# Mutating a nanobody against a prolyl isomerase

The target is a eukaryotic peptidyl-prolyl cis-trans isomerase. Its site spans strands, loops and a little helix, mixing hydrophobic and charged side chains.

Target sequence: MPKGKQAPAKGAKASTKTTKDNKEEKQKGCTKIKVRHILCEKQSKILEALAKLEEGKPFSQVATEYSEDKANQGGSLGWVIRGQMCGAFQDVAFNAPVGKYTQPFKTPFGYHIVLVEERK

Starting nanobody: ELQLVESGGGLVQAGGSLTVSCAASGRGFSTYTMGWSRQAPGKERELVAGIDRRGRTDYADTVKGRFTISRDNAKNTLYLQMNSLKPEDTAMYYCAADVSLGIIFRPAYWGQGTQVTVSG

Co-folded model of the target and the binder:
Amino acid sequence: MPKGKQAPAKGAKASTKTTKDNKEEKQKGCTKIKVRHILCEKQSKILEALAKLEEGKPFSQVATEYSEDKANQGGSLGWVIRGQMCGAFQDVAFNAPVGKYTQPFKTPFGYHIVLVEERK
Amino acid sequence: ELQLVESGGGLVQAGGSLTVSCAASGRGFSTYTMGWSRQAPGKERELVAGIDRRGRTDYADTVKGRFTISRDNAKNTLYLQMNSLKPEDTAMYYCAADVSLGIIFRPAYWGQGTQVTVSG
Repeated sequence: MPKGKQAPAKGAKASTKTTKDNKEEKQKGCTKIKVRHILCEKQSKILEALAKLEEGKPFSQVATEYSEDKANQGGSLGWVIRGQMCGAFQDVAFNAPVGKYTQPFKTPFGYHIVLVEERK
Repeated sequence: ELQLVESGGGLVQAGGSLTVSCAASGRGFSTYTMGWSRQAPGKERELVAGIDRRGRTDYADTVKGRFTISRDNAKNTLYLQMNSLKPEDTAMYYCAADVSLGIIFRPAYWGQGTQVTVSG
């Protein structure tokens, strides 16, 4: 059977079964995240960066070599709160697990990979 | 140095449209990244739309396709056109300005806000 069985009658905004238990409770309490990112204008370049991360290279090293956002060392954006960014970047970053880099995603700035280092 | 005054808020029925404006006085409007943030009662302030000095825009997913941010540097004015309004768009809407050129919106200047209330 395919994944994603989206029965409309079952979409009752499941408040108790999956949403309130583990992952969503922790994300609902989060107001700050400490994050790094890699930004590339071209998809081919962000995919090269992803390949280096999959080889086990440290995120900060890959960000230094590949990221076109050179504002901070190792791709660091520091601590950020909701409301300091919008669109896909905020949604991806604030929902990401700590310690794992994301798959590439697009914003008006280009393609990103994000690593959430901490959340509060 | 930069002063921001919002206007155009009011009561509107669900499905309706409204434009809010932000008049800037002082120096350097054209060099700032500008944004609209909103805060509903009991909720955190969130950035709903941003526009950088080159006119690149970004939107929160909750408003994308319905809201349009624009700027007129000759008139030192920022706009937010809001279409297909929903009750959950009810909030105080704030204009904000940031001298940073990064992807993180860290405004140095805020307006006092204009209330938008969507009924029905």

All structures and binding outcomes here are computed predictions, not experimental measurements. Residues are numbered sequentially along each chain, not by an antibody scheme. Each variant mutates the baseline, the best nanobody so far.

## 1. Gly102Ser and Ile104Val

In CDR3, Gly102 has no stable contact, while Ile104 rests against target Leu77, Val80, Gln84 and Met85. Predicted affinity increases, and this variant becomes the baseline. Valine keeps the same partners, and serine grazes target Ala71, Asn72 and Leu77. A less flexible loop or an easier fit could explain the gain.

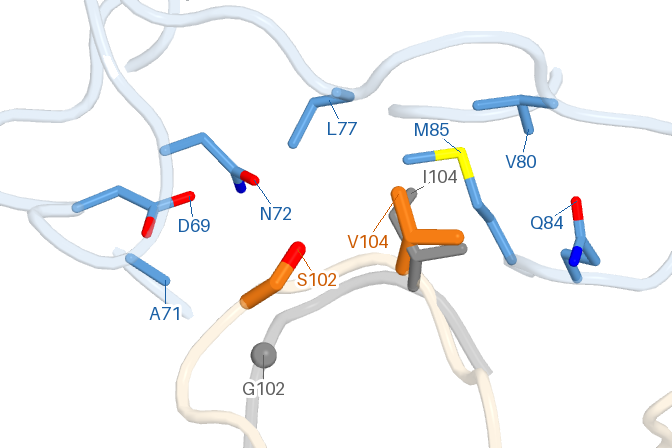
Gly102Ser and Ile104Val (old side chains gray, new orange), with target residues including Leu77, Val80 and Met85 in blue. The close-ups each come from a single predicted structure, whose polar contacts are dashed; a bond that most other predictions lack is treated as absent in the text.

## 2. Ser102Tyr and Val104Leu

Both positions now grow: the lightly engaged Ser102, and Val104, which lies against target Val80 and Met85. The predicted loss is large, so the baseline stays. No reliable pose emerges, leaving crowding as only a guess.

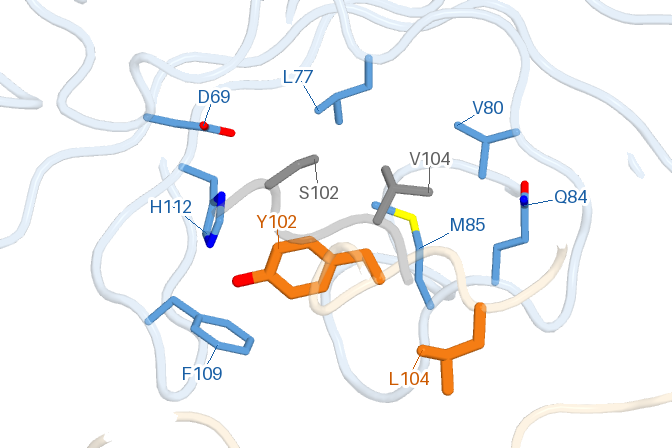
Ser102Tyr and Val104Leu laid onto the baseline pose, with target Leu77, Met85 and Phe109.

## 3. Asp52Leu, Ile103Val and Phe105His

Asp52 in CDR2 brushes target Phe109. In CDR3, Ile103 contacts target His37, Leu77, Met85 and Phe89, while Phe105 shares a backbone hydrogen bond with target Gln84. This much poorer predicted binder is dropped. Its placement is uncertain, so contacts cannot identify the cause.

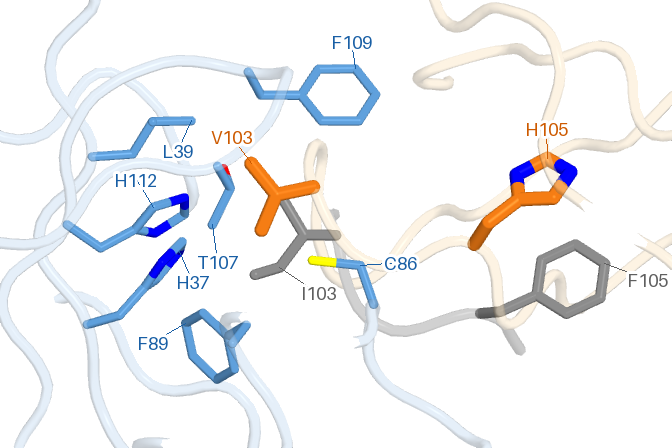
Ile103Val and Phe105His, with target His37, Phe89 and Phe109.

## 4. Asp58Thr and Ser102Ile

Asp58 in CDR2 sits against target Cys86 and Pro108, and Ser102 skims target Leu77. Both become beta-branched. Predicted affinity decreases sharply, and neither mutation is kept. With no dependable pose, the reason stays open.

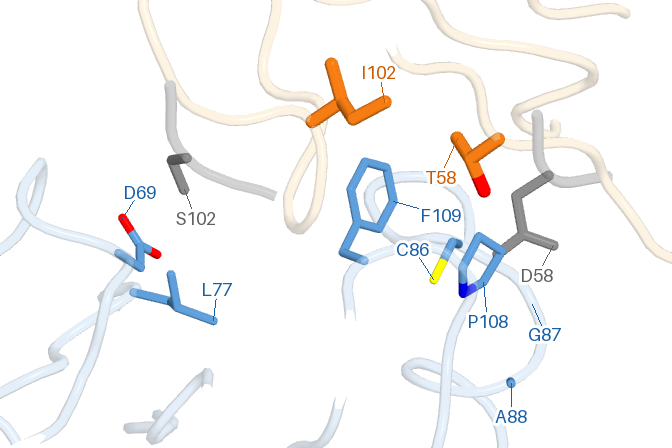
Asp58Thr and Ser102Ile, with target Leu77, Cys86 and Pro108.

## 5. Asp52Thr and Ser102Asn

Polar replacements go in at Asp52 and Ser102, which only just reach target Phe109 and Leu77, respectively. The pair is predicted to be harmful and is discarded. Thr52 meets target Phe109 and Asn102 meets target Asp69, but the pose moves, taking binder Ile103 off target His37 and Met85. That lost packing may outweigh the new contacts.

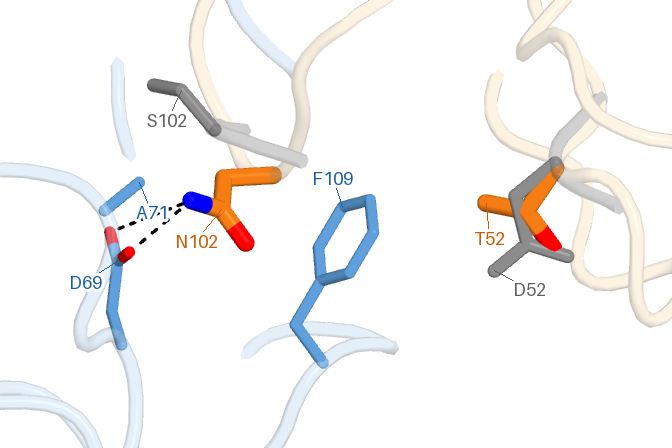
Asp52Thr and Ser102Asn near target Asp69, Ala71 and Phe109, with the old binder laid onto the new pose.

## 6. Asp58Glu, Ser102Gly and Pro107Ala

Asp58, against target Cys86 and Pro108, lengthens, and Ser102 reverts to glycine. Pro107 in CDR3 has no lasting contact. A large predicted loss leaves the baseline unchanged. The binder cannot be placed reliably, though a floppier CDR3 is one possible cause.

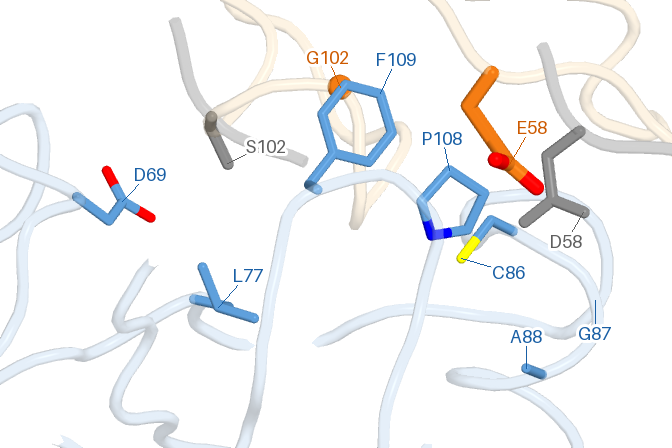
Asp58Glu and Ser102Gly, with target Leu77, Cys86 and Pro108.

## 7. Arg56Gly and Ile103Val

Arg56 in CDR2 leans on target Phe109, and Ile103 lies among target His37, Leu77, Met85 and Phe89. Shortening both is predicted to be very harmful, and the baseline stands. No pose is trustworthy, but either mutation could remove useful packing.

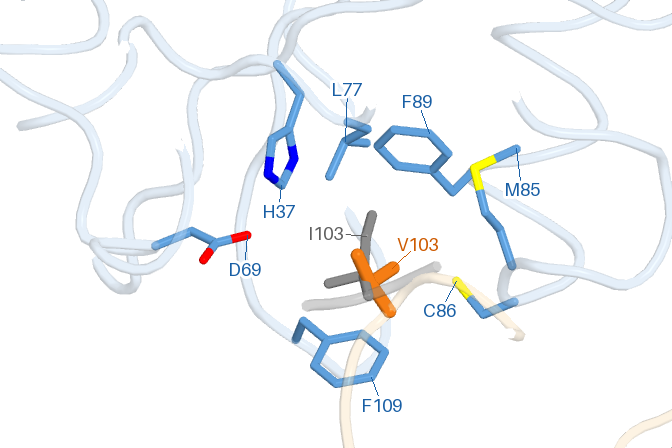
Ile103Val, with target His37, Leu77, Met85 and Phe89.

## 8. Val99Asp, Leu101Arg and Pro107Glu

These CDR3 positions all become charged. Val99 and Pro107 have no regular partners, and Leu101 grazes target Asp69 and Ala71. The variant is a better predicted binder, and all three mutations carry forward.

In a shifted pose, Asp99 forms a salt bridge with target Lys70, and Arg101 hydrogen-bonds to target Asp69 and the Glu68 backbone. Glu107 stays unengaged. Binder Arg54 and Arg56 gain salt bridges to target Glu41, and binder Ser100 hydrogen-bonds to target Asp69. This polar network plausibly outweighs the packing lost by binder Asp58 on target Cys86 and binder Ile103 on target His37 and Leu77.

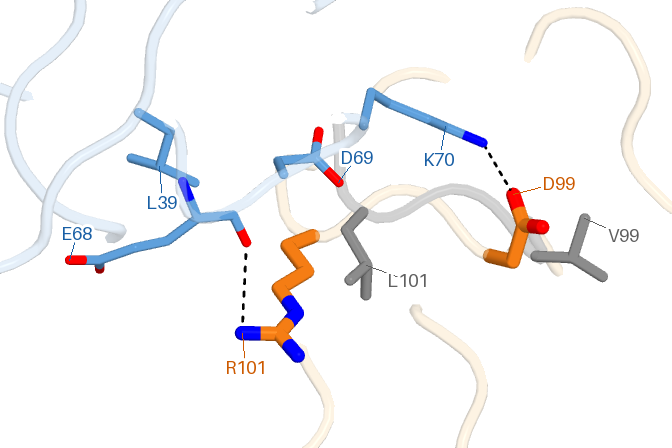
Val99Asp and Leu101Arg near target Glu68, Asp69 and Lys70, with the old binder laid onto the new pose.

## 9. Arg54Lys and Ile103Gly

Arg54 in CDR2 pairs with target Glu41, and Ile103 now rests on target Phe109. Predicted affinity increases greatly, making this the baseline. Lys54 preserves the salt bridge, while Gly103 lightly touches target Gln84, Met85 and Phe109. These contacts do not explain the gain. Glycine may let the loop settle, but its effect is not isolated.

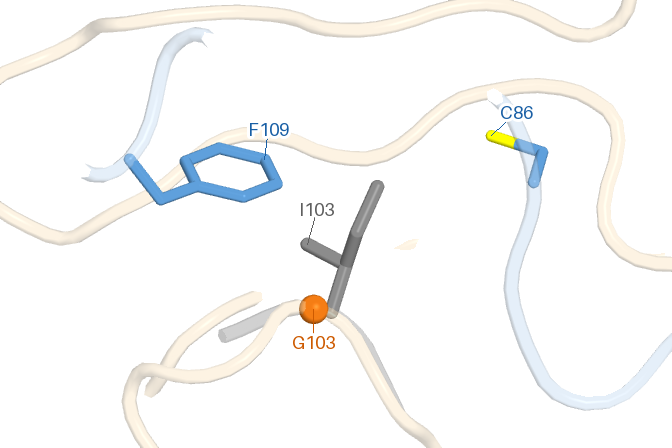
Ile103Gly, with target Cys86 and Phe109.

## 10. Asp52Met and Arg56Tyr

Both original residues contact target Phe109, and Arg56 also pairs with target Glu41. The result is a large predicted loss and is not kept. Both replacements still reach Phe109, but Tyr56 offers Glu41 only a hydrogen bond. Losing the charge pair may be costly, as may making position 52 hydrophobic.

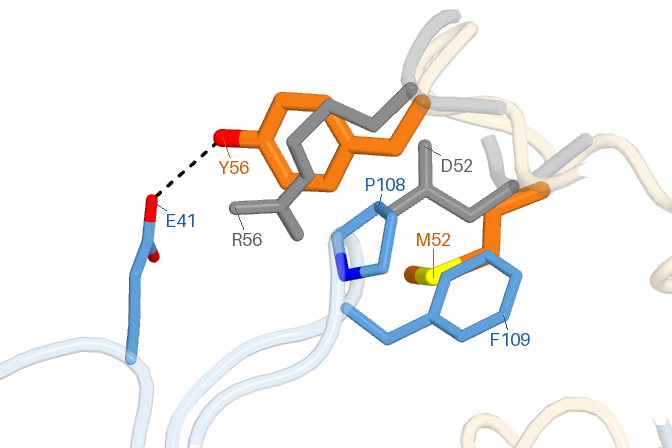
Asp52Met and Arg56Tyr, with target Glu41, Pro108 and Phe109.

## 11. Tyr59Trp and Phe105Arg

Tyr59 in CDR2 skims target Cys86 and Gly87, while Phe105 bonds backbone to backbone with target Gln84. Predicted affinity decreases steeply, and the baseline holds. Arginine could in principle keep that bond, but there is no credible pose to explain the loss.

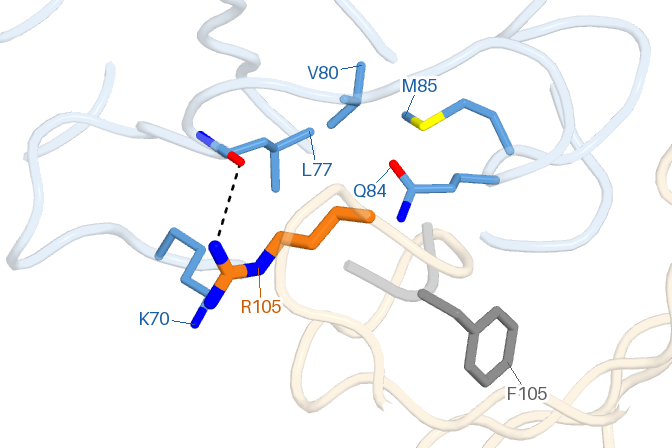
Phe105Arg, with target Val80, Gln84 and Met85.

## 12. Asp52Gly and Ser102Met

Asp52 lies against target Phe109, and Ser102 against target Leu77. This variant is a far poorer predicted binder and is set aside. Met102 reaches target His37, Phe89, Phe109 and His112, while Gly52 hardly meets Phe109. The pose changes, separating binder Arg56 from target Phe109 and binder Val104 from target Phe89. Methionine may fill this aromatic pocket at its neighbors' expense.

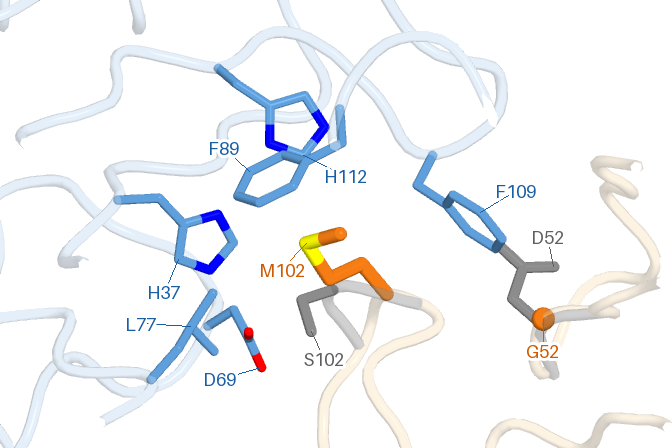
Asp52Gly and Ser102Met near target His37, Phe89 and Phe109, with the old binder laid onto the new pose.

## 13. Asp52Asn and Arg101Lys

Asp52 contacts target Phe109, and Arg101 hydrogen-bonds to target Glu68 and Asp69. The pair is predicted to be harmless but brings no clear gain, so the baseline remains. Both replacements keep these contacts, suggesting that size and polarity matter more than charge at 52, and that either long cation suits 101.

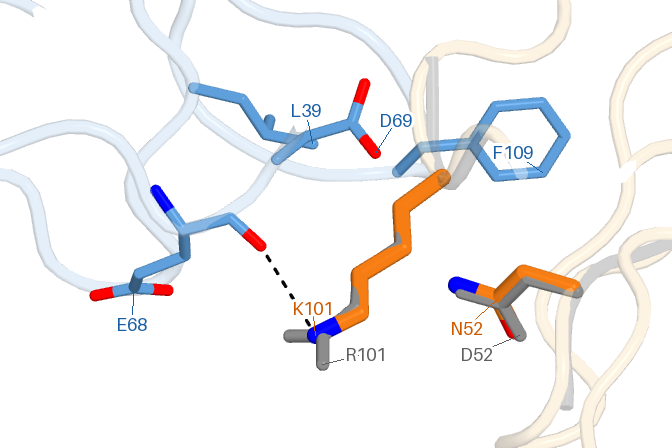
Asp52Asn and Arg101Lys near target Glu68, Asp69 and Phe109, with the old binder laid onto the new pose.

## 14. Arg56Phe and Ser102Val

Arg56 engages target Glu41 and Phe109, and Ser102 touches target Leu77. A large predicted loss rules the pair out. Phe56 lies on target Pro108 and Phe109 without a salt bridge, and Val102 reaches target His37, Leu77 and Phe89. As the pose moves, binder Arg101 trades target Glu68 for Glu41, binder Ser100 loses target Asp69, and binder Val104 leaves target Phe89. The added packing apparently cannot repay this disruption.

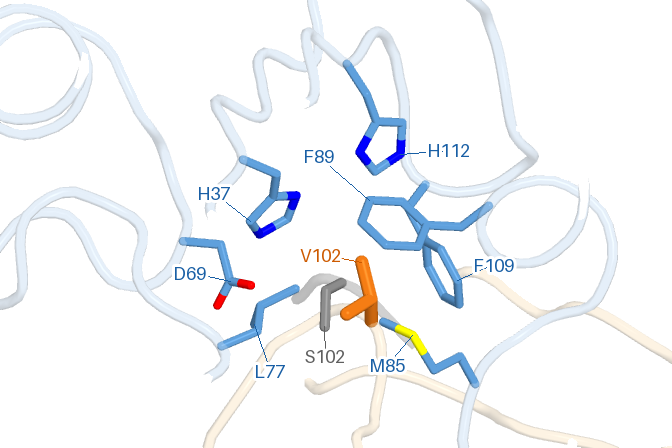
Ser102Val, with target His37, Leu77 and Phe89.

## 15. Arg101Gln, Ser102Met and Arg106Leu

Arg101 holds target Glu68 and Asp69, and Ser102 meets target Leu77. Arg106 in CDR3 hydrogen-bonds to that leucine's backbone and lies along target Gly78 and Val80. The combination is predicted to be very harmful and is dropped. Gln101 loses the Glu68 bond, and Leu106 makes only glancing contacts. Met102 enters the aromatic pocket, and binder Val104 again leaves target Phe89. Any of these could contribute.

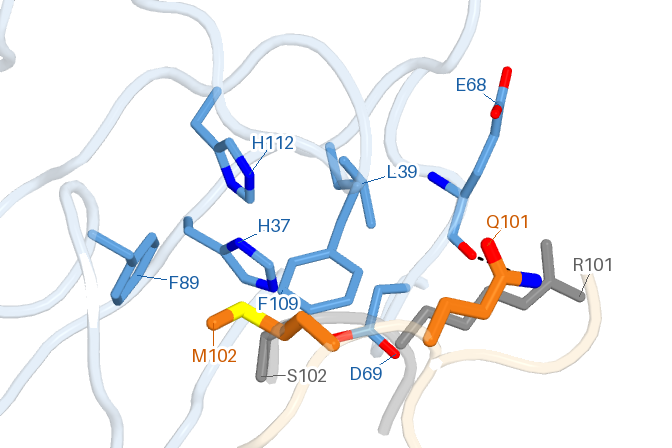
Arg101Gln and Ser102Met, with target Glu68, Asp69, Phe89 and Phe109.

## 16. Phe105Tyr and Arg106Tyr

Phe105 and Arg106 hydrogen-bond to the target backbone at Gln84 and Leu77, respectively. Predicted affinity decreases greatly, and neither mutation is retained. In an altered pose, Tyr105 covers target Leu77, Val80 and Gln84, Tyr106 merely brushes Gln84, and binder Val104 leaves target Met85. Losing those hydrogen bonds is a likely cause.

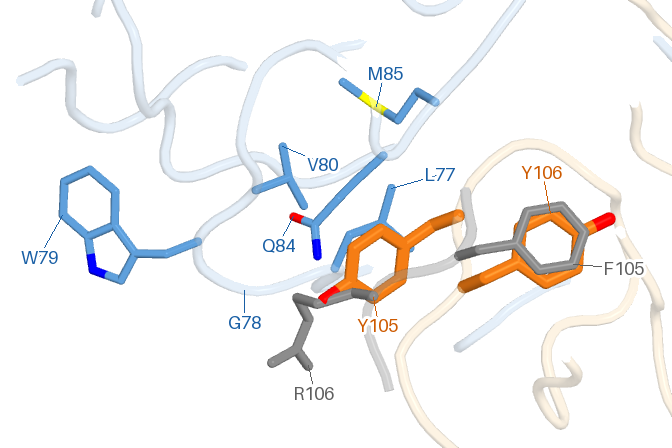
Phe105Tyr and Arg106Tyr, with target Leu77, Val80 and Gln84.

## The final design and what the target wants

Variant 9 is the best overall, a far better predicted binder than the start. It carries Arg54Lys, Val99Asp, Leu101Arg, Gly102Ser, Ile103Gly, Ile104Val and Pro107Glu.

Final sequence: ELQLVESGGGLVQAGGSLTVSCAASGRGFSTYTMGWSRQAPGKERELVAGIDRKGRTDYADTVKGRFTISRDNAKNTLYLQMNSLKPEDTAMYYCAADDSRSGVFREAYWGQGTQVTVSG

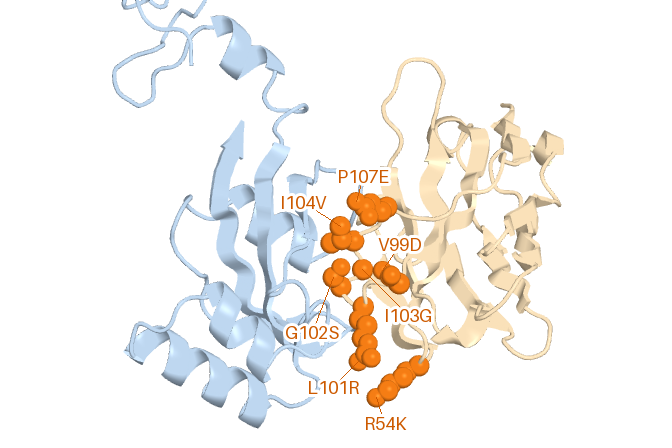
The final complex, with the target pale blue, the binder pale orange and side chains that differ from the start as orange spheres.

The predictions favor complementary charges beside a compact CDR3 tip. That means cations at binder 54 and 56 for target Glu41, an acid at binder 99 for target Lys70, and binder Ser100 plus arginine or lysine at 101 for the target's Glu68–Asp69 loop. Binder Ser102, Gly103 and Val104 suit the hydrophobic surface of target Leu77, Met85 and Phe89, while binder Phe105, Arg106 and framework Leu47 hydrogen-bond to the target backbone. Near target Phe109, the favored binder residues are Asp58 and either aspartate or asparagine at 52.

The predictions disfavor enlarging binder 102, removing the charge at 56, or trading the hydrogen bonds of 105 and 106 for packing. Because every variant combines mutations, these preferences for individual positions remain inferences.